# Reshaping a minibinder for a bacterial four-helix bundle

The target is a bacterial four-helix bundle protein: MGIGQSETARPEGDFRDLDVWKKCREIRERIWNICRPFPAEEKHRLSDQMIRASRSATANIAEGYGRFHFQETIQFCRQARGSLYELIDHLLVAAECKYIDTSMVEDMTERITIAIKMLNGYIKYVRSRKNKT

The starting design is a 73-residue minibinder: GAAERLRDLARRAREAVLRDPKEARRLAKEFKRLYKETLASIKDPKERKEFKLNLGRARNKALSAGFIAGALE

The site is mainly helical, taking in the target's Asp17 and Asp19 and its stretch from Ile114 to Arg129. The binder meets it with helix 3 and part of helix 1. All structures and outcomes here are model predictions, and experiments might tell a different story.

Every replacement is in the binder. Each variant is made from, and compared with, the best design so far, called the template.

## Leu18Pro, Asn60Asp and Ala71Gly

Leu18, in helix 1, rests against the target's Met118. In helix 3, Asn60 hydrogen-bonds to the target's Tyr125, and Ala71 grazes its Lys117 and Gly121. What happens when all three change?

Predicted binding is far weaker, and the binder cannot be placed reliably. Proline and glycine both tend to destabilize helices, which may contribute, but no single replacement can be blamed.

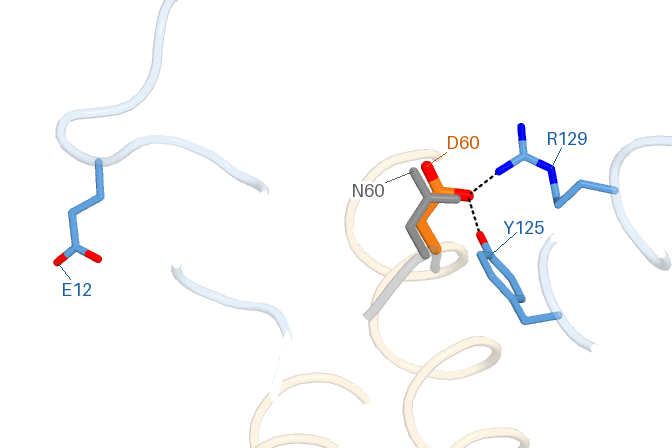
Asn60Asp near the target's Glu12, Tyr125 and Arg129, with the old side chain gray, the new one orange and target residues blue. The close-ups each come from a single predicted structure, whose polar contacts are dashed; the discussion ignores those that don't recur across predictions.

## Asn54Phe

Asn54, in helix 3, has no lasting contact with the target. Does an aromatic ring here matter?

The replacement is predicted to be neutral. Phe54 finds no steady partner either, and the template stays.

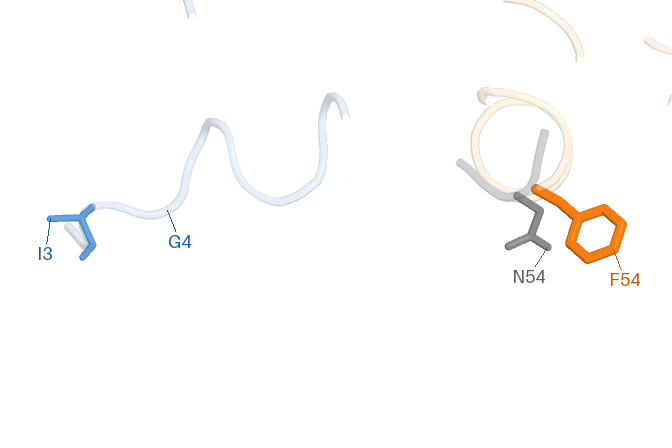
Asn54Phe with the target's Ile3 and Gly4.

## Phe67Tyr

Phe67, in helix 3, lies against the target's Lys124, Tyr125 and Ser128. What does adding a hydroxyl do?

Predicted affinity increases, and this variant becomes the template. Tyr67 touches the same residues, so the contacts do not explain the gain, though a polar tip may suit these partly polar neighbors.

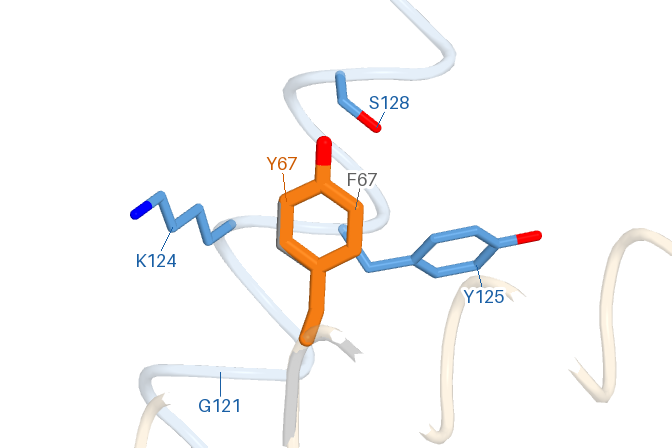
Phe67Tyr beside the target's Gly121, Lys124, Tyr125 and Ser128.

## Leu18Gln, Arg57Ala and Ala71Lys

Leu18 touches the target's Met118, Arg57 in helix 3 now forms a salt bridge with its Glu12, and Ala71 brushes its Lys117 and Gly121. How do glutamine, alanine and lysine compare?

The set is predicted to be strongly deleterious, leaving no trustworthy binding arrangement. Lost hydrophobic contact, a lost salt bridge and positive charge near the target's Lys117 are all plausible causes.

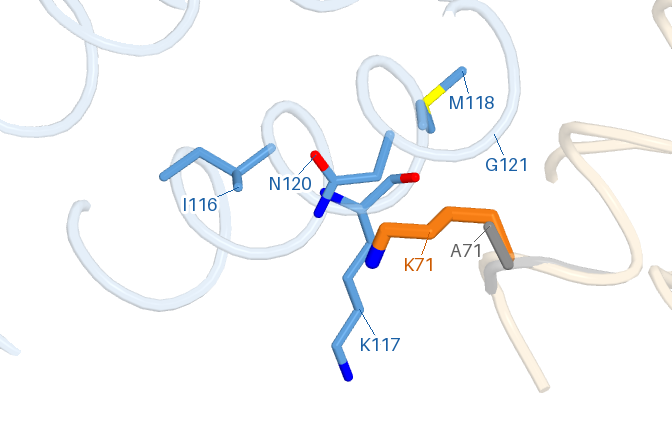
Ala71Lys, laid onto the earlier design's pose, near the target's Lys117, Asn120 and Gly121.

## Ile68Ser and Ala71Phe

Ile68, in helix 3, nestles against the target's Met118 and Tyr122, while Ala71 makes only glancing contact. What if the first shrinks and the second grows?

Predicted affinity decreases sharply, and the complex becomes uncertain. Serine may leave a hydrophobic patch uncovered, or phenylalanine may crowd the target's helix.

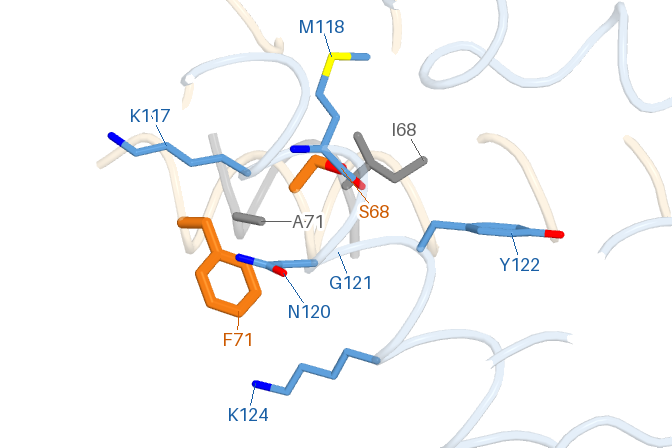
Ile68Ser and Ala71Phe facing the target's Lys117, Met118, Gly121 and Tyr122.

## Ala71Glu

Ala71 only just reaches the target's Lys117 and Gly121. How does a longer, acidic side chain fare?

It is predicted to be beneficial and joins the template. Glu71 lies along the target's Lys117, Asn120 and Lys124, forming a salt bridge with Lys124. Negative charge probably suits this lysine-rich edge. Nearby, the binder's Tyr67 and Ile68 gain contact with the target's Gly121, while Ile68 leaves Tyr122.

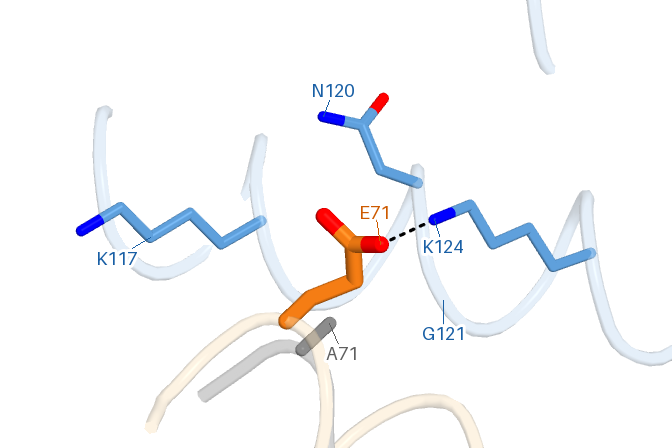
Ala71Glu among the target's Lys117, Asn120, Gly121 and Lys124.

## Ile68Leu and Leu72Gln

Ile68 touches the target's Met118 and Gly121, and Leu72, near the end of helix 3, touches its Lys117 and Met118. What follows from reshaping one and making the other polar?

Predicted binding is much weaker, with no dependable placement. Both replacements alter the hydrophobic cover over the target's Met118, and either could matter.

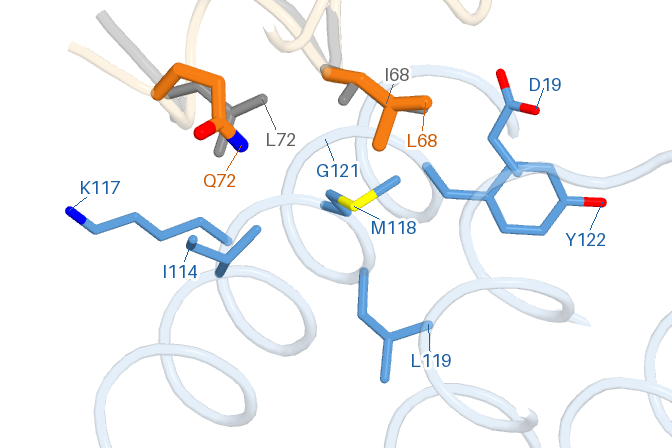
Ile68Leu and Leu72Gln, laid onto the earlier design's pose, around the target's Lys117, Met118 and Gly121.

## Leu53Ile and Ile68Leu

Leu53, in helix 3, has no steady target partner, whereas Ile68 meets the target's Met118 and Gly121. Are these isomers interchangeable?

The pair is predicted to be deleterious, so the template stays. Ile53 remains uninvolved, and Leu68 keeps both contacts and adds the target's Tyr122. The binder's Arg59 also approaches the target's like-charged Lys132. That repulsion or a poorer fit could contribute, but the cause is unclear.

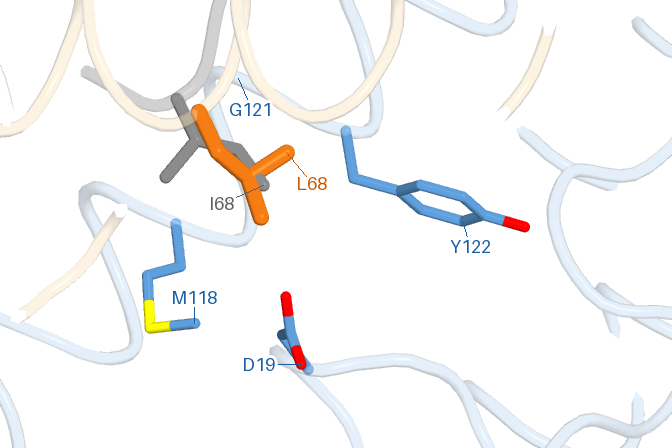
Ile68Leu near the target's Met118, Gly121 and Tyr122.

## Lys61Arg

Lys61, in helix 3, makes no persistent target contact. Does a different positive group change anything?

Predicted affinity is about the same. Arg61 also lacks a steady partner and is not kept.

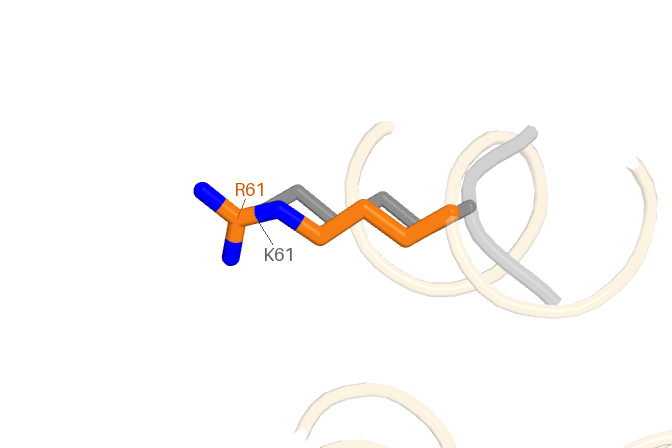
Lys61Arg, with no target residue close enough to be drawn.

## Asn60Ile

Asn60 hydrogen-bonds to the target's Tyr125 and Arg129 and also leans on Tyr125. What does a hydrophobic side chain of similar size do here?

Predicted affinity decreases greatly, and the binder has no reliable position. Isoleucine's side chain cannot form hydrogen bonds, which suggests that this spot depends on polar pairing.

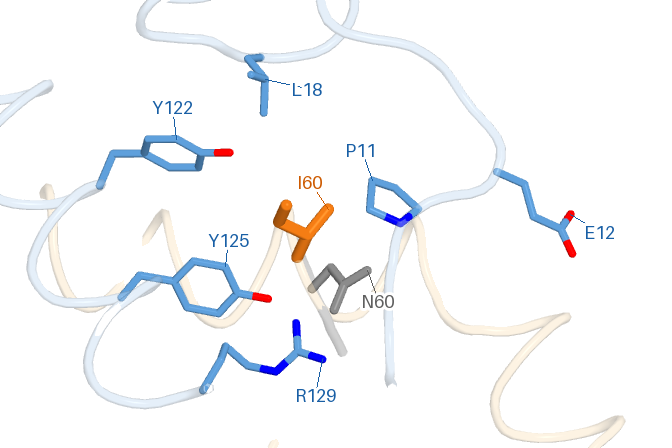
Asn60Ile near the target's Glu12, Tyr122, Tyr125 and Arg129.

## Tyr67Lys

Tyr67 spans the target's Gly121, Lys124, Tyr125 and Ser128. How does a flexible, positive chain compare?

It is predicted to be strongly deleterious, with no credible complex emerging. Lysine probably loses the ring's broad packing and may repel the target's Lys124.

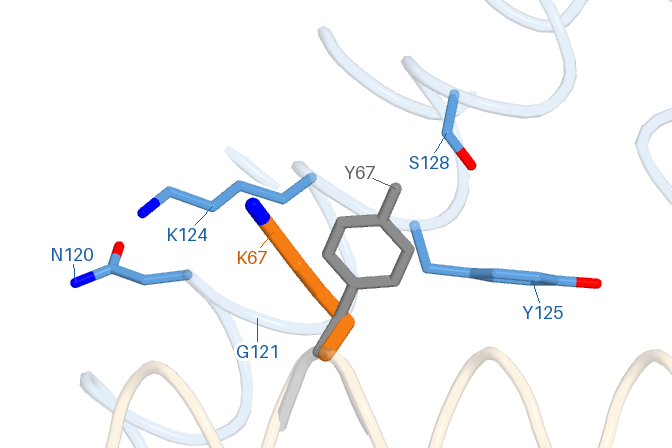
Tyr67Lys, laid onto the earlier design's pose, beside the target's Lys124, Tyr125 and Ser128.

## Ala28Ile, Asn60Ser and Tyr67Glu

Ala28, in helix 2, has no regular target contact. Asn60 bonds to the target's Tyr125 and Arg129, and Tyr67 covers its surface from Gly121 to Ser128. What do these three replacements do together?

Predicted binding is far weaker. Ile28 stays out of contact, Ser60 keeps only the hydrogen bond to the target's Tyr125, and Glu67 no longer reaches its Ser128. The loss fits a preference for a ring at 67, without isolating it.

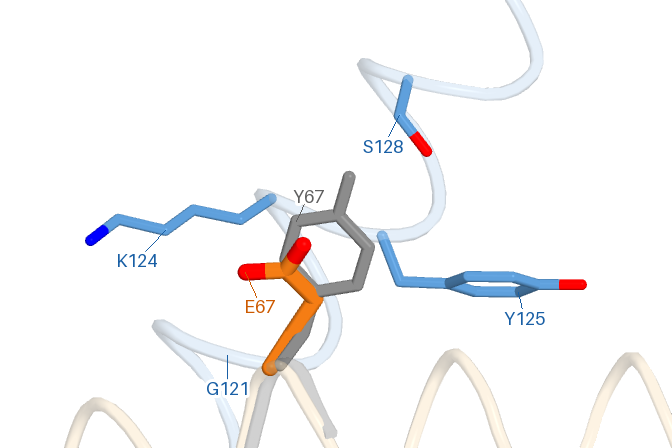
Tyr67Glu with the target's Gly121, Lys124, Tyr125 and Ser128.

## Lys61Arg and Leu72Phe

Lys61 lacks a steady partner, and Leu72 sits on the target's Lys117 and Met118. What happens when both are enlarged?

Predicted binding is stronger, and both enter the template. Phe72 extends the packing to the target's Ile114, Arg61 forms a salt bridge with its Asp17, and Tyr67 hydrogen-bonds to its Ser128. Since Lys61Arg alone is predicted to be neutral, the ring's wider hydrophobic cover is the likelier cause, though the two may cooperate.

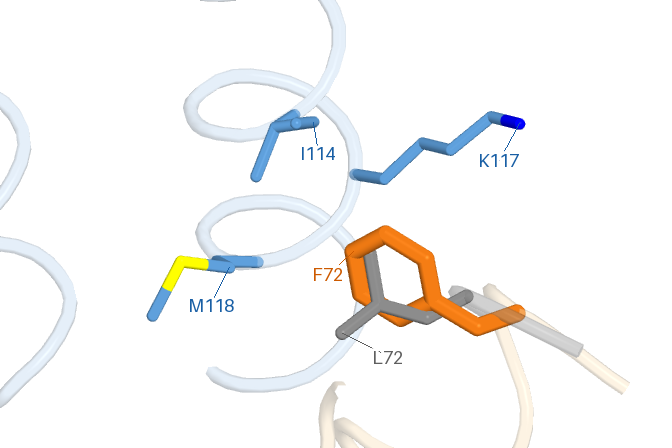
Leu72Phe against the target's Ile114, Lys117 and Met118.

## Leu63Ile

Leu63, in helix 3, rests on the target's Tyr125. Does moving its branch point matter?

The replacement is predicted to be neutral and is not kept. Ile63 makes the same contact, although Tyr67 loses its hydrogen bond to the target's Ser128.

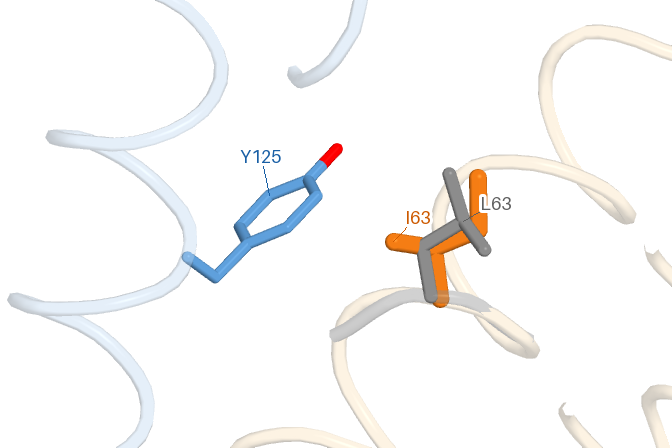
Leu63Ile beside the target's Tyr125.

## Arg61Asn, Leu63Ile and Gly70Ala

Arg61 pairs with the target's Asp17, Leu63 touches its Tyr125, and Gly70, also in helix 3, has no steady contact. How does this combination fare?

Predicted affinity increases, and all three are carried forward. Asn61 gives up the salt bridge, Ile63 still touches the target's Tyr125, and Ala70 gains no partner. The binder's Leu18 regains contact with the target's Met118. Alanine may stabilize the helix better than glycine, but no variant tests that alone.

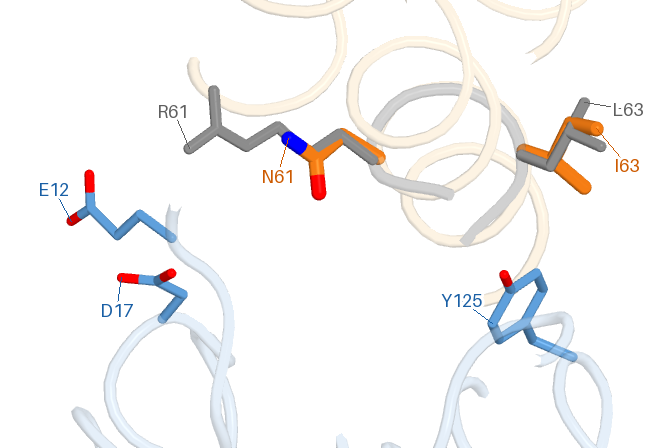
Arg61Asn and Leu63Ile with the target's Glu12, Asp17 and Tyr125.

## Leu53Lys and Arg57Ser

Leu53 has no lasting target contact, while Arg57 forms a salt bridge with the target's Asp17 and lies near its like-charged Arg10. What does relocating the positive charge do?

Predicted binding is weaker, and the template stays. Lys53 finds no partner, and Ser57 merely brushes the target's Asp17. The lost salt bridge is a plausible cause, though Leu53Lys may contribute.

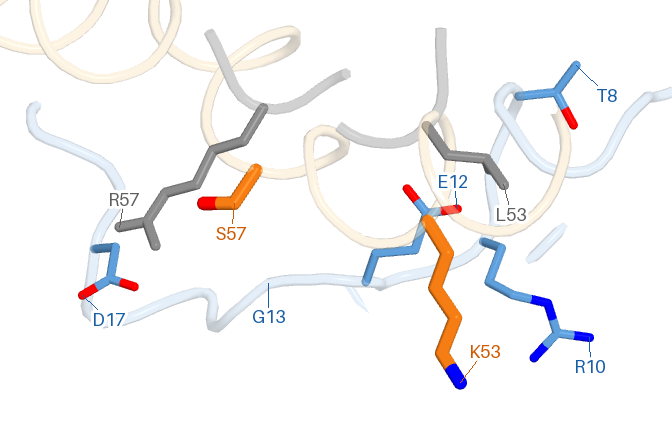
Leu53Lys and Arg57Ser near the target's Arg10, Glu12 and Asp17.

## What this target wants

The best design carries Lys61Asn, Leu63Ile, Phe67Tyr, Gly70Ala, Ala71Glu and Leu72Phe. Its interface is modelled with confidence, and its predicted binding is far stronger than at the start.

Its sequence is: GAAERLRDLARRAREAVLRDPKEARRLAKEFKRLYKETLASIKDPKERKEFKLNLGRARNNAISAGYIAAEFE

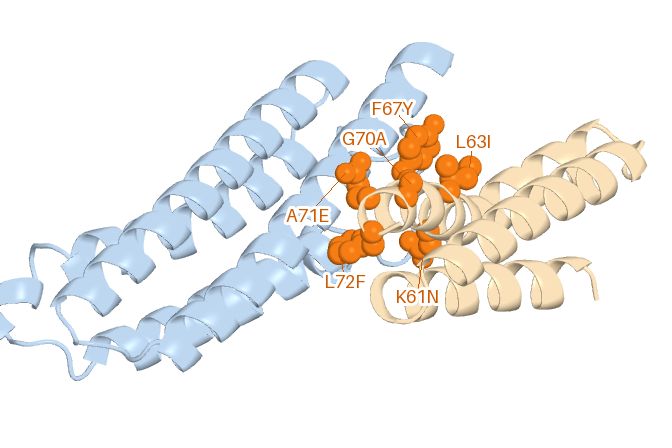
The whole final complex, with the target pale blue, the binder pale orange and side chains that differ from the start as orange spheres.

The predictions favor a binder whose helix 3 covers the target from Ile114 to Ser128. Tyr67 supplies a ring against the target's Lys124 and Tyr125, while Asn60 hydrogen-bonds to that tyrosine and Ser64 and either leucine or isoleucine at 63 pack against it. Hydrophobic Leu18, Ile68 and Phe72 surround the target's Met118.

At the edges, the predictions favor complementary charges: the binder's Glu71 with the target's Lys124, Arg57 with the target's Asp17, and the untested Arg14 with the target's Asp19. A salt bridge from position 61 appears dispensable.

They most clearly disfavor isoleucine at 60 and lysine at 67. Polar replacements at 18, 68 or 72, and removal of Arg57, also look best avoided, although that evidence comes only from variants with several changes.